# An antibody Fv against the helical surface of an IS3 family transposase

The target was an IS3 family transposase from Gammaproteobacteria, possibly just one domain of it. The site was a largely helical surface, where charged and polar side chains surrounded a tryptophan, together with a short neighbouring loop.

Target sequence: HHPDKRCARAQRDDWLKTEIQRVYDENHQVYGVRKVWRQLLREGIRVARCTVARLMAVMGLAGVLRGKKVRTT

Starting antibody Fv: VH: EVQLVESGGGLVQPGGSLRLSCAASGYTLISYPIHWVRQAPGKGLEWIGGINLKPGTIIFSPKFKGRFTISADTSKNTAYLQMNSLRAEDTAVYYCARDLRHHALDYWGQGTLVTVSS VL: DIQMTQSPSSLSASVGDRVTITCRASSSVSDYYLHWYQQKPGKAPKLLIYSASTLQSGVPSRFSGSRSGTDFTLTISSLQPEDFATYYCQQGEPNSTFGQGTKVEIK

Folding the sequences together gives this model.
Amino acid sequence: HHPDKRCARAQRDDWLKTEIQRVYDENHQVYGVRKVWRQLLREGIRVARCTVARLMAVMGLAGVLRGKKVRTT
Amino acid sequence: EVQLVESGGGLVQPGGSLRLSCAASGYTLISYPIHWVRQAPGKGLEWIGGINLKPGTIIFSPKFKGRFTISADTSKNTAYLQMNSLRAEDTAVYYCARDLRHHALDYWGQGTLVTVSS
Amino acid sequence: DIQMTQSPSSLSASVGDRVTITCRASSSVSDYYLHWYQQKPGKAPKLLIYSASTLQSGVPSRFSGSRSGTDFTLTISSLQPEDFATYYCQQGEPNSTFGQGTKVEIK
Repeated sequence: HHPDKRCARAQRDDWLKTEIQRVYDENHQVYGVRKVWRQLLREGIRVARCTVARLMAVMGLAGVLRGKKVRTT
Repeated sequence: EVQLVESGGGLVQPGGSLRLSCAASGYTLISYPIHWVRQAPGKGLEWIGGINLKPGTIIFSPKFKGRFTISADTSKNTAYLQMNSLRAEDTAVYYCARDLRHHALDYWGQGTLVTVSS
Repeated sequence: DIQMTQSPSSLSASVGDRVTITCRASSSVSDYYLHWYQQKPGKAPKLLIYSASTLQSGVPSRFSGSRSGTDFTLTISSLQPEDFATYYCQQGEPNSTFGQGTKVEIK
């Protein structure tokens, strides 16, 4: 494919994954989509909540719900 | 003590290839992204790209995409910059640097010189 | 990509002078992603200030960073002999770009 908007979006997604992973790890790997998204907004990163949800799903990251145990590999 | 040591620089002919290494010590490479930055003689700093091993992503300046690749070997705690189809304008000192957060580069190697000359 | 334009490109100053260096971003950049570096001849750059205004460990308090709109400023309140160097700003959102540098020389 051409070096166009699609290439730029893929690179932005890769950048966002790095930031999502950092936020998740810095918060004890318990933040769900909303908390990760709010922290990214606090840091000045303009991103839709649904984009964060999509990327976290692709990355296999999930928040910890009260009363449930999260299994990781 | 955190240290980064670049190696693999040298003289290469136009069209040639070279692989640079960035050996990290004092921390594990998976914990922080590594970036490559170059500086042509008498010129400013130019960001090439970076690799993050968790979650396994690579980003590049559009200028270098296609000719340069970045990789890492966690067992050797070492990152690599593979440079292909080298040109005279690629002559520079190449640095690797650790990304503390938000692309703030807190530790830098000493740099390795690459000279592309016929 | 966001371009960073530094001004001035060079300046001459005396020990004790107050020095200001400005970086202008071509579009909005979060404070978190704006950093300043010092580089002396033959040496790797050294992180001075990260996230616009936070001093890196070991950096003297005469260095400070601030922002007004898309203009980011590095200030050296009282220039010392060891401060003669080239200074770079860098933004990291999403592709890193450096300013072209500002060389601070002895008047």

Every structure and binding outcome described here came from computational prediction, and none was measured. Binder residues are marked VH or VL and numbered sequentially along each chain.

At the start, CDR-H2 lay along the target helix from Gln11 to Asp25, and CDR-H3 met target Arg22, Glu26 and Glu43. The VL loops gathered around target Trp15, Glu19 and the stretch from Glu43 to Ile45. Each round edited the running best, which was initially this design.

## The VL loops and the tip of CDR-H2

In round 1, VL p.Tyr32Lys and VL p.Glu93Leu were evaluated together, and the predicted effect on binding was strongly unfavorable. VL Tyr32 had rested against target Glu43, and VL Glu93 against target Trp15. Lysine beside an acid and leucine beside an aromatic ring were chemically plausible, yet the variant could not be placed reliably. Neither edit could be blamed separately, and both were dropped.

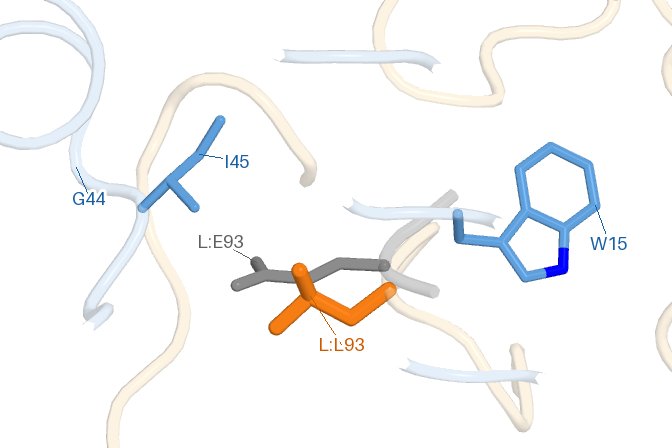
VL p.Glu93Leu is shown with the old side chain in gray, the new one in orange, and target Trp15, Gly44 and Ile45 in blue. These views use one predicted model apiece and draw its polar contacts as dashes; the text counts only contacts that most of the models share.

Round 2 modeled VL p.Gly92Tyr, which appeared to impair binding severely. The glycine had only grazed target Trp15, and with tyrosine the complex had no dependable arrangement. The position may have lacked room for a ring, or needed a backbone shape that glycine adopts easily. Glycine stayed.

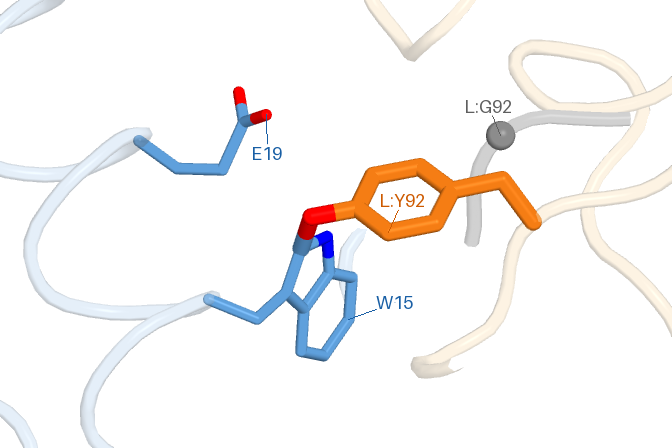
VL p.Gly92Tyr is shown with target Trp15 and Glu19.

Once VH p.Pro55Tyr and VL p.Ser28Glu were introduced in round 3, the predicted interaction weakened sharply. VH Pro55 had nestled among target Lys17, Thr18, Gln21 and Met59, whereas VL Ser28 had merely brushed target Arg46. The new contacts were too uncertain to read. Losing the proline was the likelier cause, given its closer involvement, but the pairing left this unproven. Neither edit was kept.

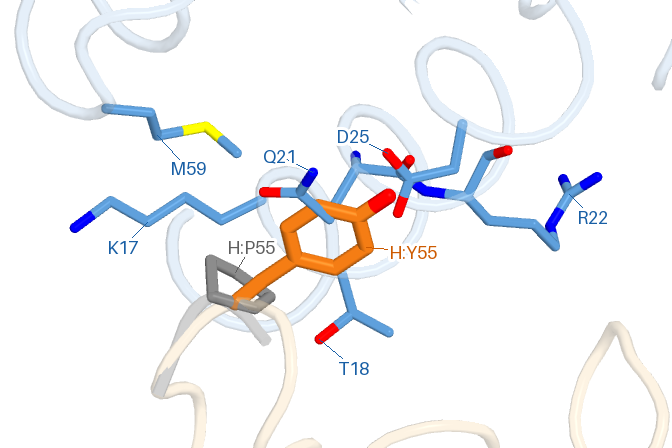
VH p.Pro55Tyr is overlaid on the earlier pose, with target Lys17, Thr18, Gln21 and Met59.

The bottom line on VL p.Tyr33Thr, in round 4, was poorer predicted binding. The tyrosine had lain against target Trp15, Glu19 and Ile45 and hydrogen-bonded to Glu19. The variant had no trustworthy placement and was discarded. Threonine retained a hydroxyl, but was probably too short to span those partners.

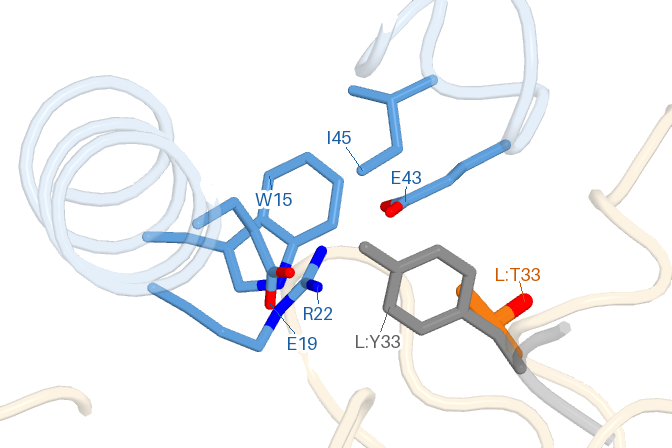
VL p.Tyr33Thr is shown with target Trp15, Glu19 and Ile45.

## The VH loops and the target helix

In round 5, the computed effect of VH p.Ile59Thr, judged against the running best, was a reduction in binding. Isoleucine had contacted target Gln11 and Asp14, while threonine contacted Gln11 and Trp15. The smaller, more polar side chain perhaps covered this part of the helix less well, and isoleucine was retained.

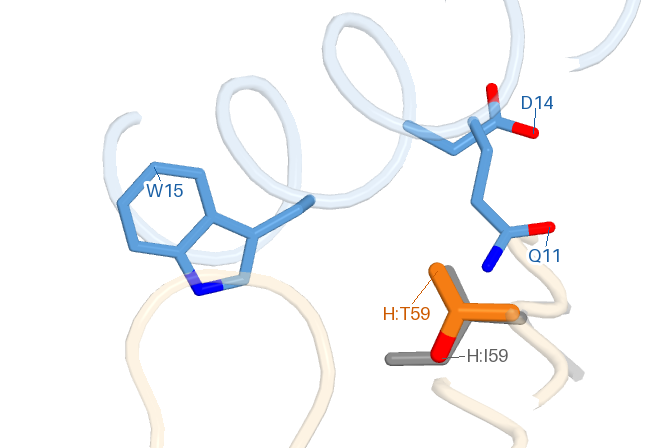
VH p.Ile59Thr is shown with target Gln11, Asp14 and Trp15.

The round 6 variant, carrying VH p.His102Asp and VL p.Tyr32Asn, lost much predicted strength against the running best. VH His102 had hydrogen-bonded to target Arg22 and Glu43, and VL Tyr32 had leaned on that same glutamate. No reliable complex emerged. Aspartate might have repelled target Glu43 while asparagine offered it less surface, but these effects were not separated. The starting design remained the running best.

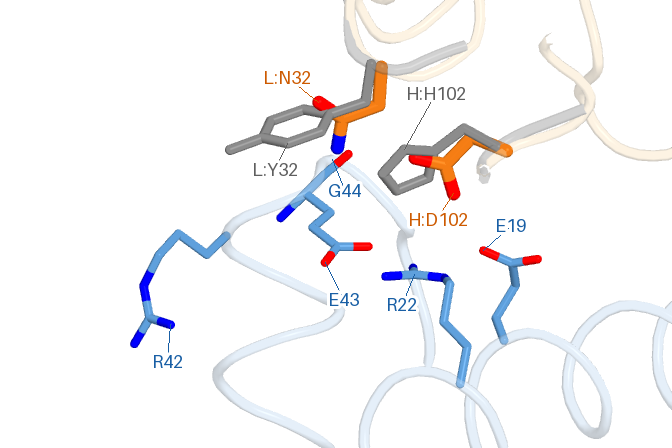
VH p.His102Asp and VL p.Tyr32Asn are overlaid on the earlier pose, with target Glu19, Arg22 and Glu43.

Round 7 evaluated VH p.Asn52Asp with VH p.Lys54Arg, and the prediction for binding was favorable. VH Asp52 preserved the asparagine's hydrogen bond and packing with target Thr18. VH Arg54, like the lysine, lay against target Gln21 and formed a salt bridge with Asp25. Nearby, VH Pro55 lost touch with target Met59.

No new partner explained the gain. A carboxylate can accept stronger hydrogen bonds than an amide, and arginine can engage an acid through two nitrogens, so existing contacts may have improved. Both edits entered the running best, their separate contributions unknown.

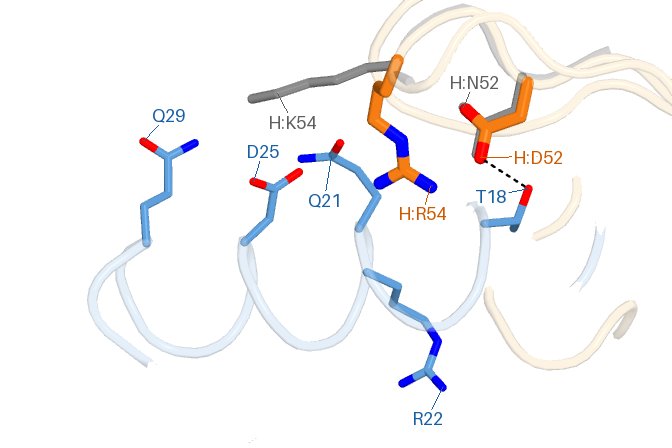
VH p.Asn52Asp and VH p.Lys54Arg are shown with target Thr18, Gln21 and Asp25.

Round 8 modeled VH p.Pro55Gly, which appeared to impair binding greatly. Proline had pressed against target Lys17 and Gln21, but glycine scarcely reached Gln21, and VH Thr57 also lost its contact with target Lys17. Removing the ring probably cost both packing surface and loop rigidity. The edit was dropped.

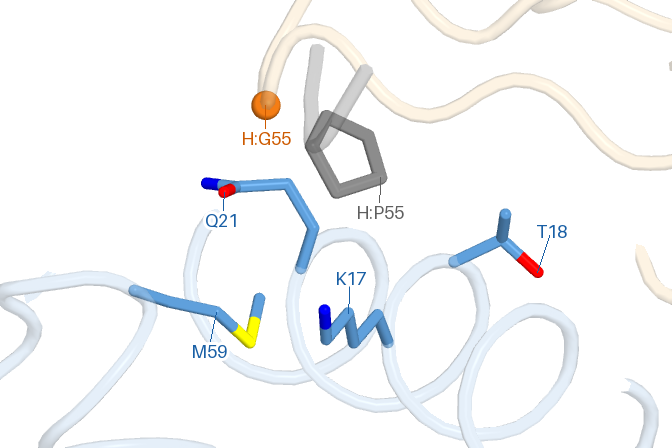
VH p.Pro55Gly is shown with target Lys17, Thr18, Gln21 and Met59.

Once VH p.Pro55Ala was introduced in round 9, the computed interaction weakened greatly. The proline's contacts with target Lys17 and Gln21 gave way to an uncertain placement. Together with the glycine and tyrosine variants, this suggested a need for proline's compact ring and constrained backbone, which a methyl group could not supply. Proline stayed.

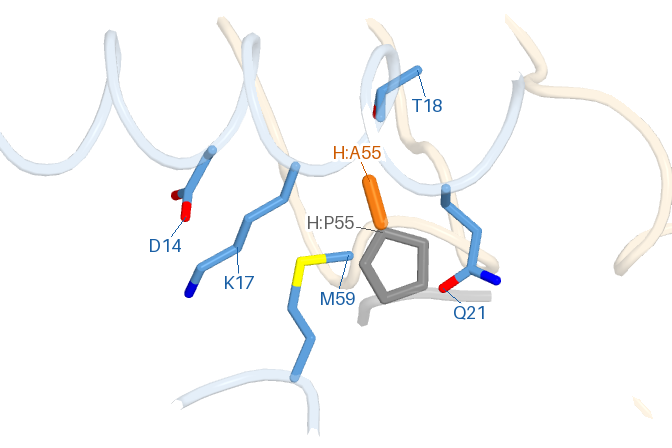
VH p.Pro55Ala is overlaid on the earlier pose, with target Lys17, Thr18 and Gln21.

For VH p.Ile30Thr, in round 10, the upshot was improved predicted binding. Neither residue at this CDR-H1 position touched the target consistently, so the contacts did not explain the result. An indirect effect on the neighbouring loops was possible. The edit was carried forward.

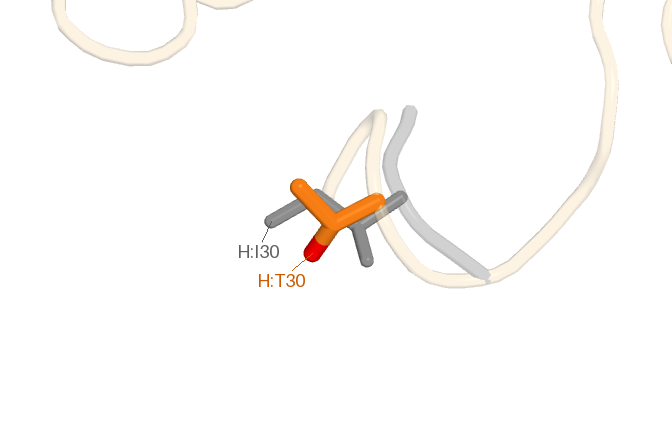
VH p.Ile30Thr is shown, with no target residue near enough to be drawn.

In round 11, the predicted effect of VH p.Thr57Asn was a large reduction in binding relative to the running best. Threonine had sat against target Asp14 and Lys17. Asparagine still touched Asp14 and hydrogen-bonded to its backbone, but no longer met Lys17. The added bond apparently could not replace the fit of the branched threonine, which was retained.

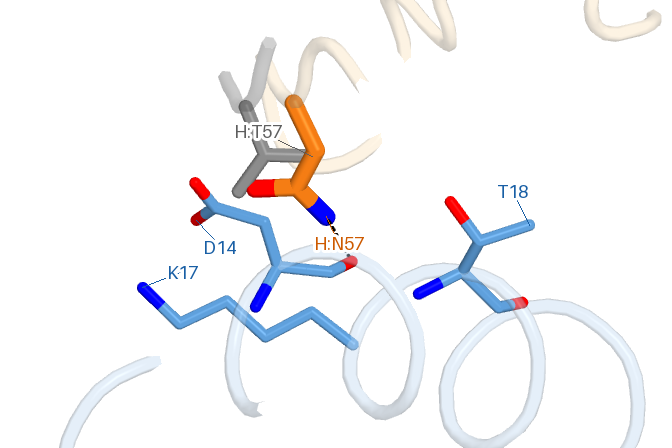
VH p.Thr57Asn is shown with target Asp14, Lys17 and Thr18.

## Around target Trp15 and along the helix

The VL p.Glu93Gly variant of round 12 gained predicted strength over the running best. Glutamate had rested on target Trp15, which glycine hardly touched. However, neighbouring VL Pro94 gained a backbone hydrogen bond to target Gln11 and packing against Arg12. Glycine may have let CDR-L3 settle closer to the helix, trading one side-chain contact for a better loop fit. The edit joined the running best.

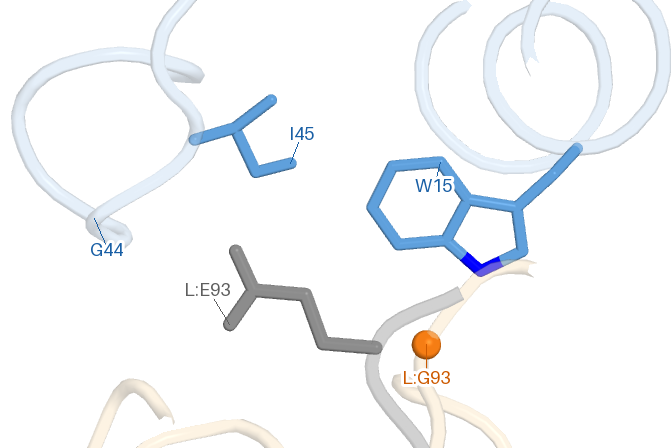
VL p.Glu93Gly is shown with target Trp15, Gly44 and Ile45.

Round 13 evaluated VH p.Ile59Val with VH p.Arg101Tyr, and the predicted effect on binding was unfavorable. Valine kept the contacts that isoleucine by then made with target Gln11, Asp14 and Trp15. VH Arg101 had formed a salt bridge with target Glu26 despite lying near the like-charged Arg22. Tyrosine packed against Arg22 but gave up that bridge.

Elsewhere, VH His103 gained a hydrogen bond to target Trp15 and packing with Trp15 and Thr18, while VH Arg54 lost its bridge to target Asp25. The lost charge pairs may have outweighed the gains, although neither edit was tested alone. Both were set aside.

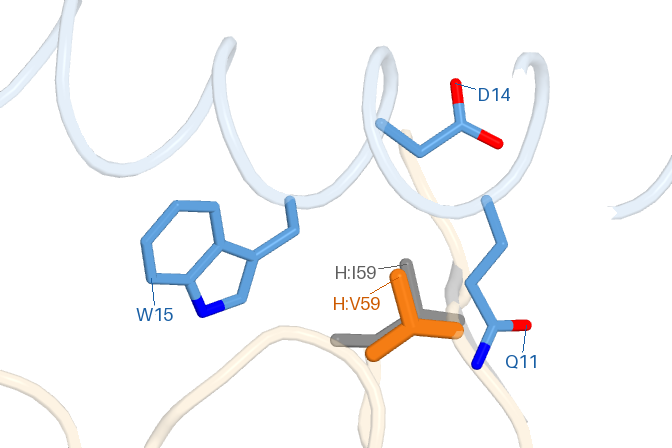
VH p.Ile59Val is shown with target Gln11, Asp14 and Trp15.

Round 14 modeled VL p.Tyr33Glu, which appeared to impair binding. Glutamate only skimmed target Trp15 and Ile45, and lost the tyrosine's packing and hydrogen bond with Glu19. VH Arg101 gained a salt bridge to target Glu43, while VL Pro94 lost contact with target Arg12. Repulsion from target Glu19 may have contributed, but the earlier threonine result pointed to the missing aromatic ring as a shared cause. Tyrosine stayed.

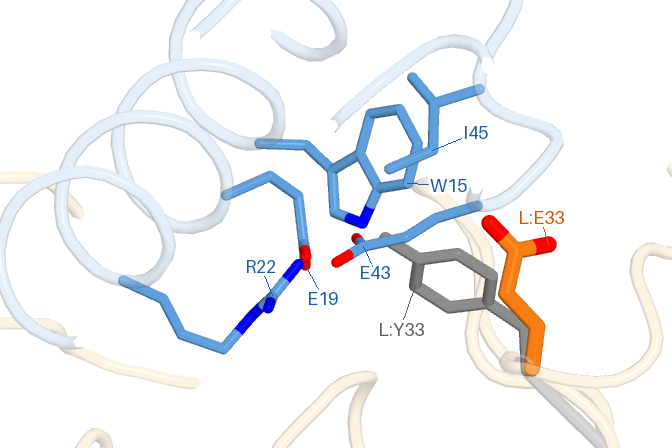
VL p.Tyr33Glu is shown with target Trp15, Glu19 and Ile45.

Once VH p.His102Lys and VL p.Pro94Gln were introduced in round 15, the predicted interaction became far weaker. Lysine formed a salt bridge with target Glu43, but brought positive charge near Arg22 and lacked histidine's hydrogen bonds to that pair. Glutamine kept the proline's packing with target Arg12 and Trp15 but lost its backbone bond to Gln11.

VH Ile59 also lost contact with target Gln11, and backbone hydrogen bonds disappeared from VH Phe60 to target Gln11 and from VL Gly92 to target Trp15. This widespread loosening could not be assigned to either edit, and neither was kept.

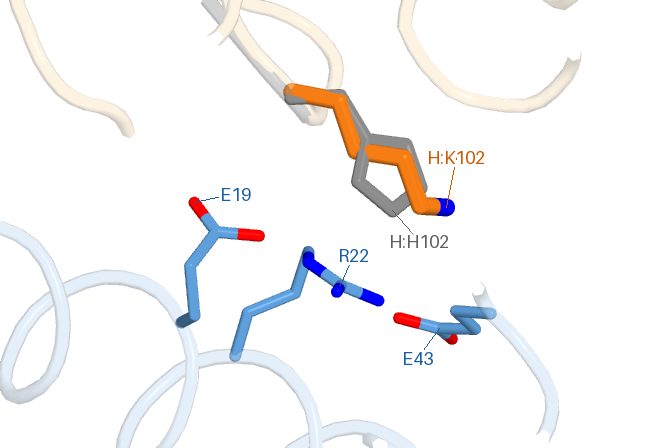
VH p.His102Lys is shown with target Glu19, Arg22 and Glu43.

The bottom line on VH p.Thr57Tyr, in round 16, was poorer predicted binding. Tyrosine kept threonine's contact with target Lys17 but exchanged Asp14 for Met59. VH Pro62 gained contact with target Gln11 as VH Ile59 lost it. VH Asp52 lost its hydrogen bond to target Thr18, and VH Pro55 its packing with target Lys17. The bulky ring probably displaced its neighbours, again suggesting that threonine's compact shape suited this position. The edit was dropped.

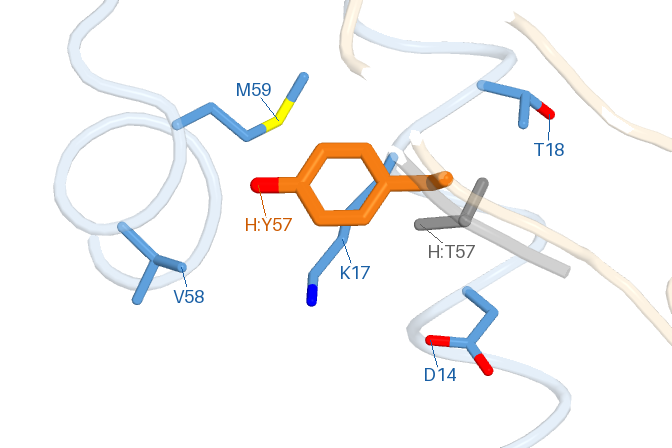
VH p.Thr57Tyr is shown with target Asp14, Lys17, Thr18 and Met59.

## The interface as a whole

The overall best design emerged from round 12 and carried VH p.Ile30Thr, VH p.Asn52Asp, VH p.Lys54Arg and VL p.Glu93Gly. It was predicted to bind far better than the start, with a confidently modeled interface.

Final sequence: VH: EVQLVESGGGLVQPGGSLRLSCAASGYTLTSYPIHWVRQAPGKGLEWIGGIDLRPGTIIFSPKFKGRFTISADTSKNTAYLQMNSLRAEDTAVYYCARDLRHHALDYWGQGTLVTVSS VL: DIQMTQSPSSLSASVGDRVTITCRASSSVSDYYLHWYQQKPGKAPKLLIYSASTLQSGVPSRFSGSRSGTDFTLTISSLQPEDFATYYCQQGGPNSTFGQGTKVEIK

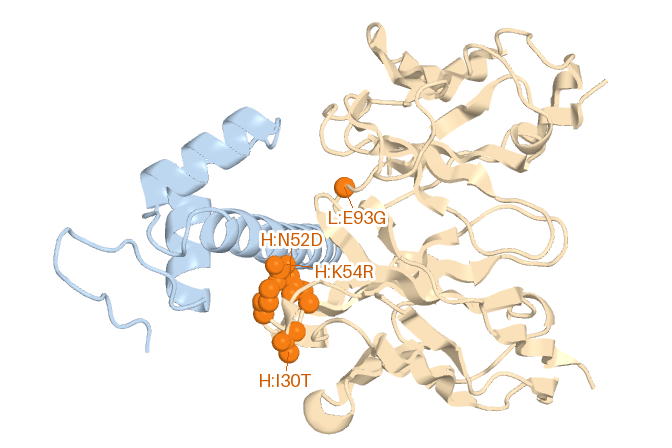
The whole final complex is shown with the target in pale blue, the binder in pale orange, and side chains that differ from the start as orange spheres.

Along the target helix, the predictions favored close packing from VH Pro55, Thr57 and Ile59. They favored the combination of VH Asp52, accepting a hydrogen bond from target Thr18, and VH Arg54, pairing with target Asp25. VH Thr30 was preferred without steady contact. The best model also kept the positive VH Arg101 opposite target Glu26 and the hydrogen-bonding VH His102 between target Arg22 and Glu43, although these were only changed in paired edits.

Around target Trp15, the predictions favored an aromatic hydrogen-bond donor at VL Tyr33 and glycines at VL positions 92 and 93, with VL Pro94 retained beside them. They argued against replacing VH Pro55, enlarging VH Thr57 or VL Gly92, removing the ring of VL Tyr33, or gaining a new contact at the expense of established salt bridges and backbone hydrogen bonds.